# Design review: a nanobody against YhcF

The target was YhcF, a GntR-family DNA-binding transcriptional regulator from Eubacteriales.

Target sequence: MDFDNTVPIYLQVIRQIKSDLIQGNLQLGEKMLSTRELAIMYQINPNTASRIYKELELEGICFTKRGLGTYVTEDQNVLITIKEEMADTAITQFVESMKSIGFTKEDVVRLVEQHY

Starting nanobody: QVQLQESGGGLVQAGGSLRLSCAASGNLSSFKVFGWYRQAPGKERELVAGINRRGGAIYADSVKGRFTISRDNAKNTVYLQMNSLKPEDTAVYYCAVGKSPLTLYSGYYAYWGQGTQVTVSS

Predicted starting complex, target first:
Amino acid sequence: MDFDNTVPIYLQVIRQIKSDLIQGNLQLGEKMLSTRELAIMYQINPNTASRIYKELELEGICFTKRGLGTYVTEDQNVLITIKEEMADTAITQFVESMKSIGFTKEDVVRLVEQHY
Amino acid sequence: QVQLQESGGGLVQAGGSLRLSCAASGNLSSFKVFGWYRQAPGKERELVAGINRRGGAIYADSVKGRFTISRDNAKNTVYLQMNSLKPEDTAVYYCAVGKSPLTLYSGYYAYWGQGTQVTVSS
């Protein structure tokens, strides 16, 4: 994976995992890569891989089954929360960008309708 | 559009070896991982091995030390060298390509080969 040098690596991988969950490419209840496998497949430091999973566990997105590995949560409410948070972030950034260029609310709505 | 073609399956005695090939054609520029999967009769399809563009590889526990995945980027071909074969390895073997290594265990990919039969006799 090619990383953006301006963003911490662990955040970029976390964003990819969340995107895969929302898109349905990574399924609820699915076994995830181990920390070793994650480090191999993304060519990242093992400590970074461990940090990624620690952060995801703190968010309730995954959990560790002792002796079996790390799994995606089965809680569908987690997907709703991730989707809402990602949408809120994207909308806030979009609206601020449009305002900075001088577009009115009416202009922005018209442009969105044209592109949807 | 991507097309995948497996070859190299067959009948082999326990303890023997086979080498599977997966030739890929089409536009592979957005695909980051190849996976080998297998499905035994009455069982779910399971990951055997995955490999990224740079040769980083992972293996299911059941095949570690016996199977080796490799790739030839010039030929767009991925190989599975299977040594010390056991009757439990009997299955149809499939290759697949994906855009993310995160989905290796799910095998949730759009492009799959047709499969090649491996039968290991005791």

All structures and binding effects described here are model predictions, not experimental findings.

## Step 1: R54T

With R54T introduced in CDR2, the binder's predicted affinity held steady. Threonine hydrogen-bonded to and rested against target Gln43 just as arginine had, suggesting that this contact needed neither length nor charge. The starting design remained the incumbent.

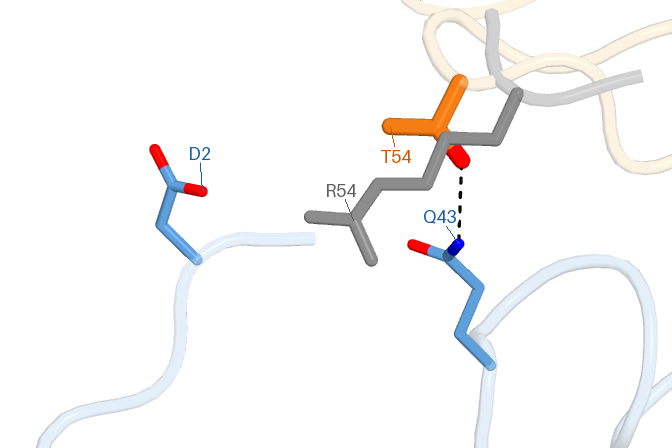
R54T near target Asp2 and Gln43, with the old side chain gray, the new one orange and target residues blue. These views use one predicted model apiece and draw its polar contacts as dashes; some don't hold up in repeat predictions, and the text doesn't count them.

## Step 2: L102Y

In the L102Y variant, modelled binding was about as strong as in the incumbent. Leucine at this CDR3 position lay against target Ile17 and Tyr42. Tyrosine also reached target Leu26, Met32 and Leu33 and hydrogen-bonded to Tyr53. The wider contact brought no evident benefit, and leucine stayed.

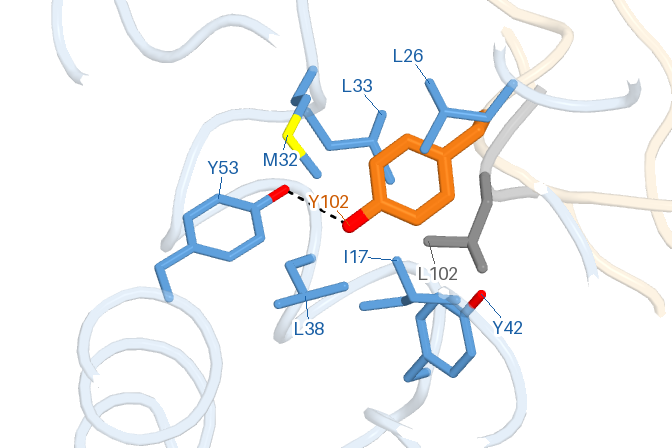
L102Y among target Ile17, Leu26, Met32, Leu33, Tyr42 and Tyr53.

## Step 3: I58T

Predicted binding after I58T was far worse than the incumbent's. In CDR2, Ile58 had nestled against target Glu37, Ile40 and Met41, whereas the variant could not be placed reliably on the target. Smaller, polar threonine probably covered this largely nonpolar helical surface poorly. Isoleucine was retained.

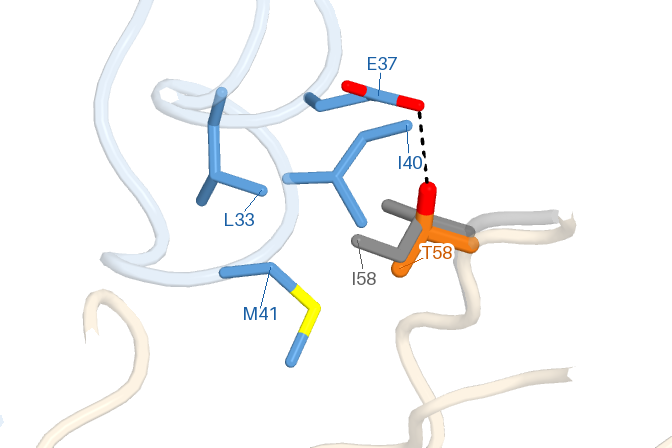
I58T beside target Leu33, Glu37, Ile40 and Met41.

## Step 4: N52Y, I58H and P101I

With N52Y, I58H and P101I introduced, computed affinity fell sharply, and no dependable complex emerged. Binder Asn52 had hydrogen-bonded to the backbone of target Met41, a residue that binder Ile58 and Pro101 also touched. Reshaping its surroundings may have spoiled the fit, but no single mutation could be blamed. All were dropped.

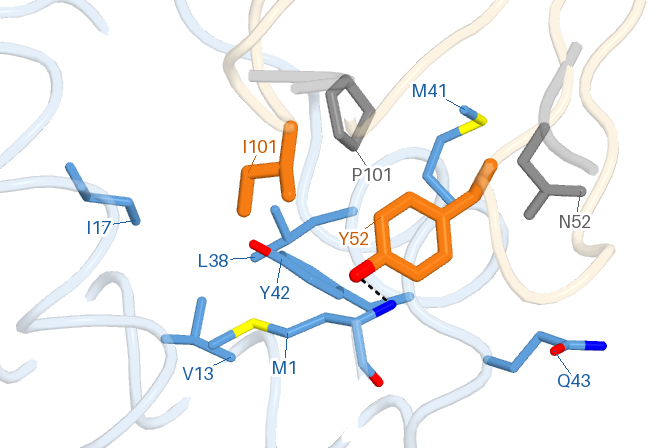
P101I and N52Y around target Met41, Tyr42 and Gln43.

## Step 5: L104F, S106D and Y108S

In the variant carrying L104F, S106D and Y108S in CDR3, predicted binding was weaker than in the incumbent. Binder Phe104 kept target Met41 and added Leu33, and binder Ser108 formed hydrogen bonds to target Glu30 that tyrosine had lacked. Binder Asp106, however, lost serine's hydrogen bond and packing with that glutamate. Charge repulsion was a plausible cause, though not isolated, and the set was discarded.

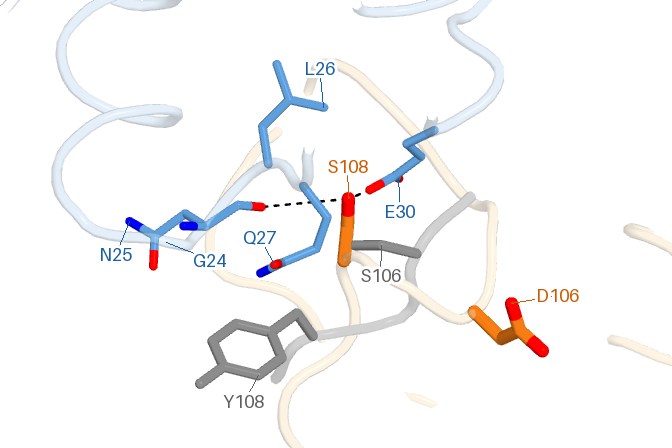
Y108S and S106D near target Asn25, Gln27 and Glu30.

## Step 6: P101M

Modelled binding after P101M was on par with the incumbent's. Methionine covered target Met41 and Tyr42, as proline had. Binder Ser100 gained packing against target Asp20 and Asn25, while binder Leu104 lost target Met41, perhaps an even trade. Proline stayed.

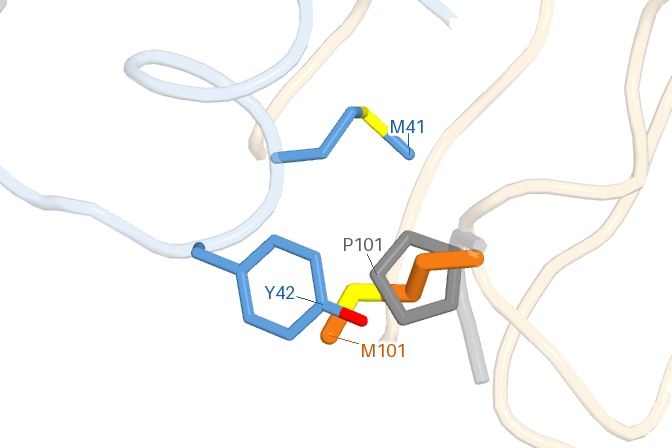
P101M against target Met41 and Tyr42.

## Step 7: V33F, N52I and R54L

With V33F, N52I and R54L introduced, predicted affinity dropped steeply, leaving no credible binding arrangement. Val33 in CDR1 had only grazed target Met41. Nonpolar side chains could not reproduce the hydrogen bonds of binder Asn52 and Arg54 to target Met41 and Gln43, and phenylalanine may have crowded the interface. These effects could not be separated, and none of the mutations was kept.

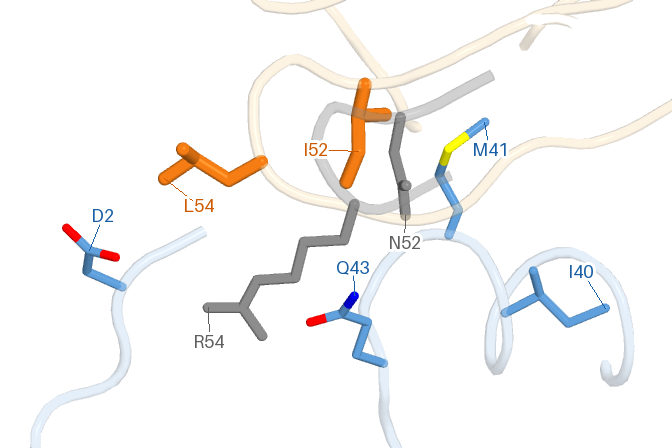
N52I and R54L near target Asp2, Ile40, Met41 and Gln43.

## Step 8: L102M

In the L102M variant, the modelled association was stronger than in the incumbent. Methionine preserved leucine's contacts with target Ile17 and Tyr42 and extended to Leu26, Met32, Leu33, Leu38 and Tyr53. Tyrosine had reached much of this hydrophobic pocket without benefit, so the advantage may have come from a flexible, nonpolar chain fitting more comfortably than a rigid ring. This variant became the incumbent.

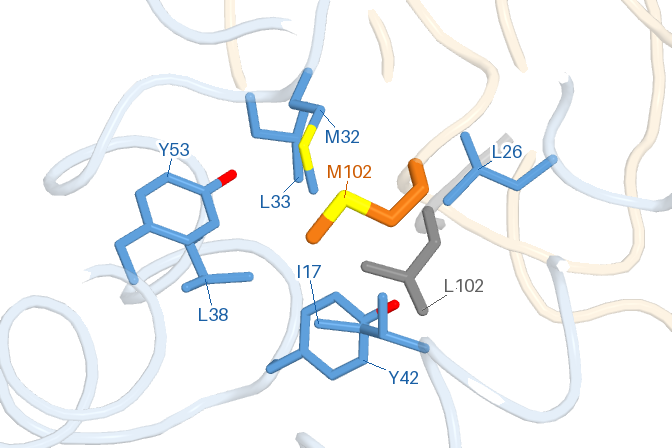
L102M among target Ile17, Leu26, Met32, Leu33, Leu38, Tyr42 and Tyr53.

## Step 9: P101Y

Computed binding after P101Y roughly matched the incumbent's. Tyrosine kept proline's contacts with target Met41 and Tyr42 and added a hydrogen bond to the Met1 backbone. Binder Met102 meanwhile lost target Tyr42 and Tyr53, possibly cancelling the gain. The incumbent was unchanged.

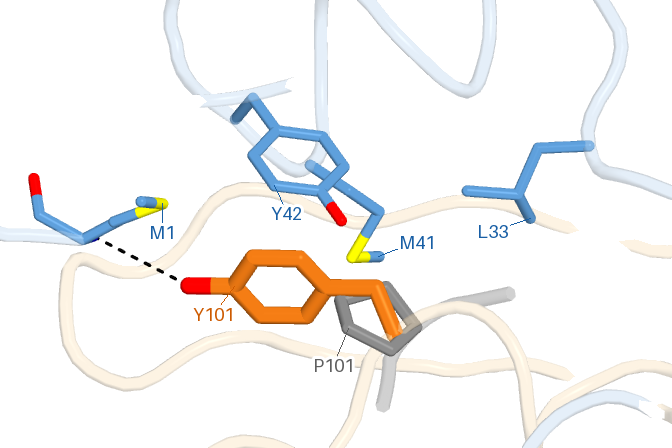
P101Y beside target Met1, Met41 and Tyr42.

## Step 10: Y105S

With Y105S introduced in CDR3, expected affinity stayed about level. Tyrosine had lain against target Lys31, Leu33 and Glu37, hydrogen-bonding to the last. Serine instead bonded to the backbone of target Met32 and touched Met32 and Leu33, while binder Asn52 gained packing on target Met41. One set of contacts apparently substituted for another, and the incumbent stood.

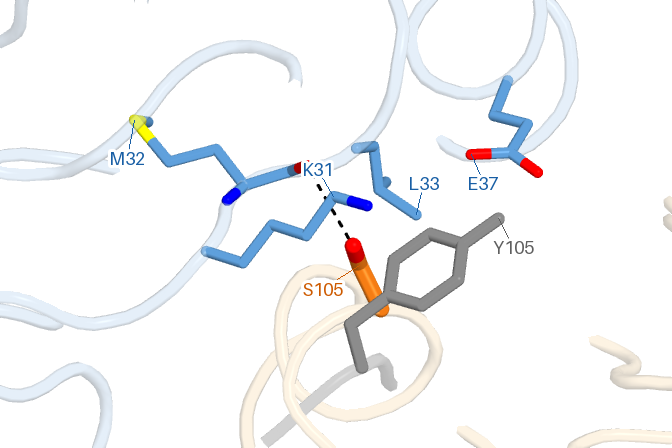
Y105S near target Lys31, Met32, Leu33 and Glu37.

## Step 11: V33E

In the V33E variant, predicted binding was weaker than in the incumbent. Valine had skimmed target Met41, and glutamate only brushed Met1 and Met41. Binder Asn52 gained packing on target Met41 and binder Ser100 a hydrogen bond to target Tyr42, so the contacts did not explain the decline. An unpaired charge beside nonpolar residues may have been costly. Valine stayed.

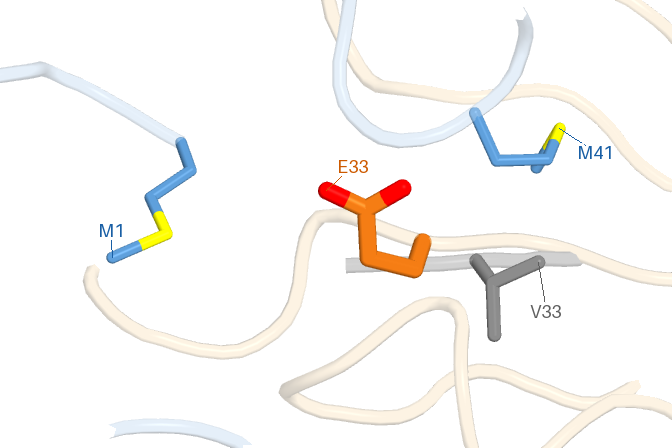
V33E near target Met1 and Met41.

## Step 12: K99L, L104I and S106D

Modelled binding after K99L, L104I and S106D was far worse than the incumbent's. Binder Leu99 settled against target Asn25, but binder Ile104 gave up leucine's packing on target Leu33 and Met41. Binder Asp106 replaced a hydrogen bond to target Glu30 with a nearby like charge. Binder Met102 and Tyr105 also lost target Tyr53 and Lys31, respectively. Repulsion and looser packing may both have contributed, and the set was rejected.

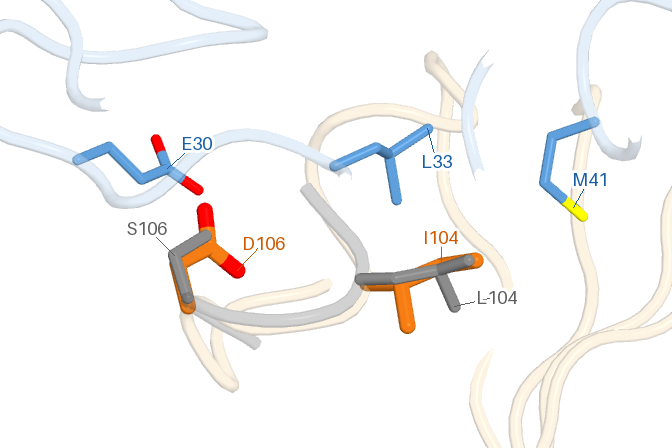
S106D and L104I near target Glu30, Leu33 and Met41.

## Step 13: Y108W

With Y108W introduced, computed affinity was essentially unchanged. Tryptophan leaned on target Gln27 as tyrosine had, and its larger ring found no new partner. It was not adopted.

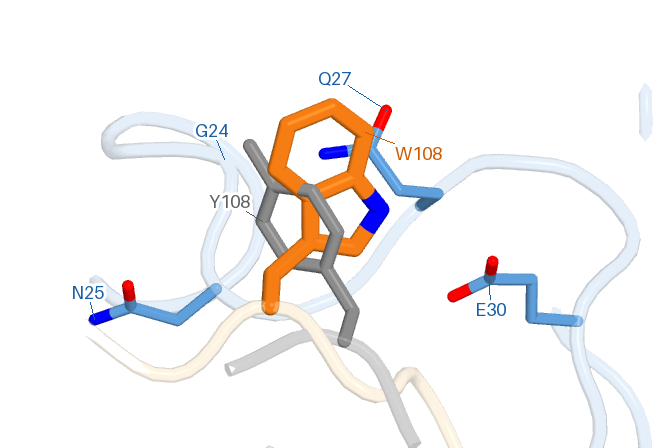
Y108W beside target Gly24, Asn25, Gln27 and Glu30.

## Step 14: I51M, I58H and S106E

In the variant carrying I51M, I58H and S106E, predicted binding was much weaker than in the incumbent, with no trustworthy bound structure. Binder Ile51 had scarcely met target Met41. The other mutations removed binder Ile58 from its helical patch and put an acid where serine had bonded to target Glu30. Both echoed earlier losses, although neither was isolated here. All were discarded.

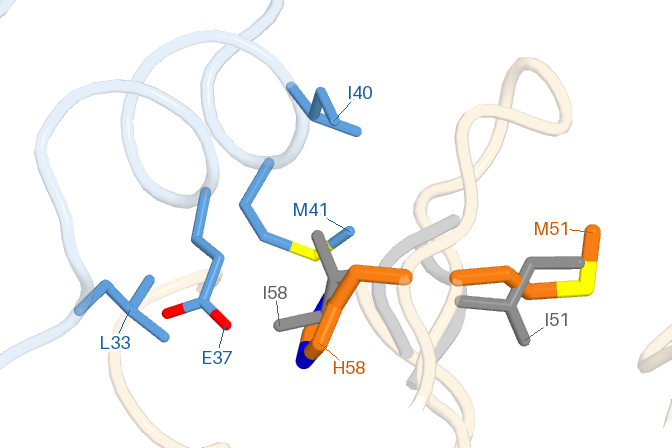
I58H and I51M near target Glu37, Ile40 and Met41.

## Step 15: G56F

Expected binding after G56F in CDR2 was comparable to the incumbent's. Glycine had made only glancing contact with target Ile40 and Met41. Phenylalanine packed against target Gln43, but binder Arg54 lost its own packing there and binder Met102 lost target Tyr53. Contact seemed merely redistributed, and glycine stayed.

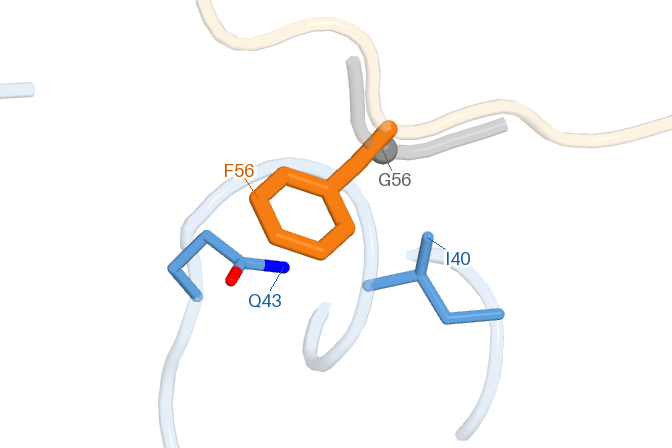
G56F beside target Ile40 and Gln43.

## Step 16: G56N, P101Y and Y105S

With G56N, P101Y and Y105S introduced, predicted affinity rose. Binder Asn56 rested on target Ile40 and Gln43, where glycine had offered little, and binder Tyr101 still covered target Met41 and Tyr42. Binder Ser105 traded the hydrogen bond to target Glu37 for bonds to the Lys31 and Met32 backbone.

Elsewhere, binder Lys32 formed a salt bridge with target Asp20, and binder Asn52 and Ser100 gained packing on target Met41 and Asn25, respectively. Binder Arg54 and Met102 lost packing on target Gln43 and Tyr42. P101Y and Y105S had each been neutral alone, so the gain could have reflected G56N or the combination. All three entered the incumbent.

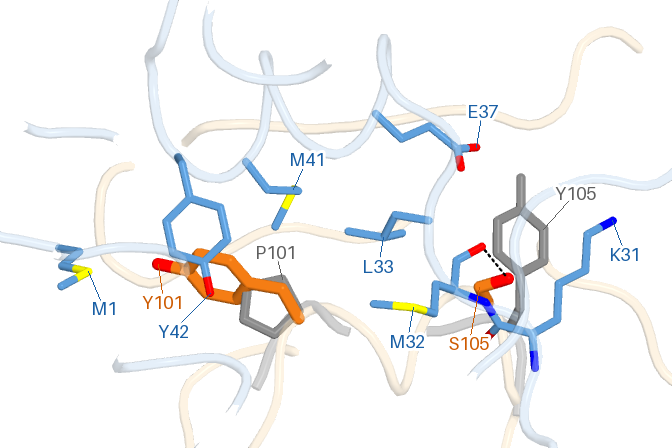
Y105S and P101Y near target Lys31, Met32, Leu33, Met41 and Tyr42.

## Step 17: Y108N

In the Y108N variant, modelled binding was stronger than in the incumbent. Tyrosine had by then been resting against target Glu30. Asparagine kept that contact and added a hydrogen bond, while binder Ser106 lost its own bond to the glutamate. A compact amide may have been the better-placed donor, though this exchange alone did not establish why binding was predicted to improve. The mutation was kept.

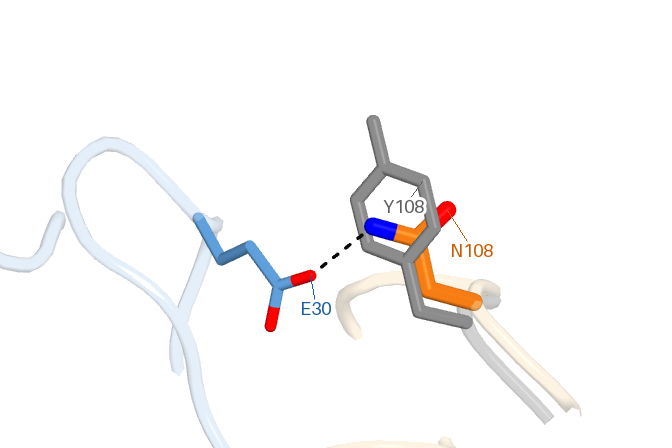
Y108N beside target Glu30.

## The final design and what the target favors

The best design carried G56N, P101Y, L102M, Y105S and Y108N. It was predicted to bind far better than the starting nanobody, with a confidently modelled interface.

Final nanobody: QVQLQESGGGLVQAGGSLRLSCAASGNLSSFKVFGWYRQAPGKERELVAGINRRGNAIYADSVKGRFTISRDNAKNTVYLQMNSLKPEDTAVYYCAVGKSYMTLSSGNYAYWGQGTQVTVSS

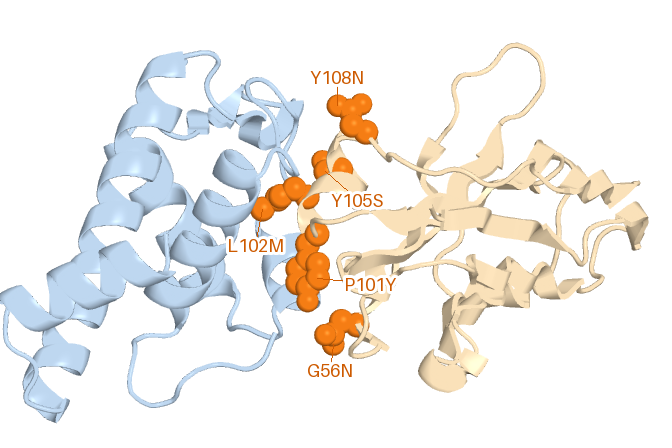
The final complex, with the target pale blue, the binder pale orange and side chains that differ from the start as orange spheres.

The predictions favored nonpolar anchors at binder positions 58 and 102: isoleucine against the target helix bearing Glu37 and Ile40, and flexible methionine in the pocket lined by target Ile17, Leu26, Met32 and Leu33. Around these, they favored compact polar side chains, with binder Asn108 bonding to target Glu30 and binder Asn52 and Ser105 to the target backbone. Binder Asn56, Tyr101 and Ser105 showed a benefit only as a group. Binder positions 54 and 101 tolerated the single substitutions tried, while aromatic replacements alone at 56, 101, 102 or 108 gained nothing.

The predictions argued most directly against threonine at binder position 58 and glutamate at 33. Acids at binder position 106, facing target Glu30, and replacements of binder Asn52 or Leu104 also accompanied losses, though only in combination with other mutations.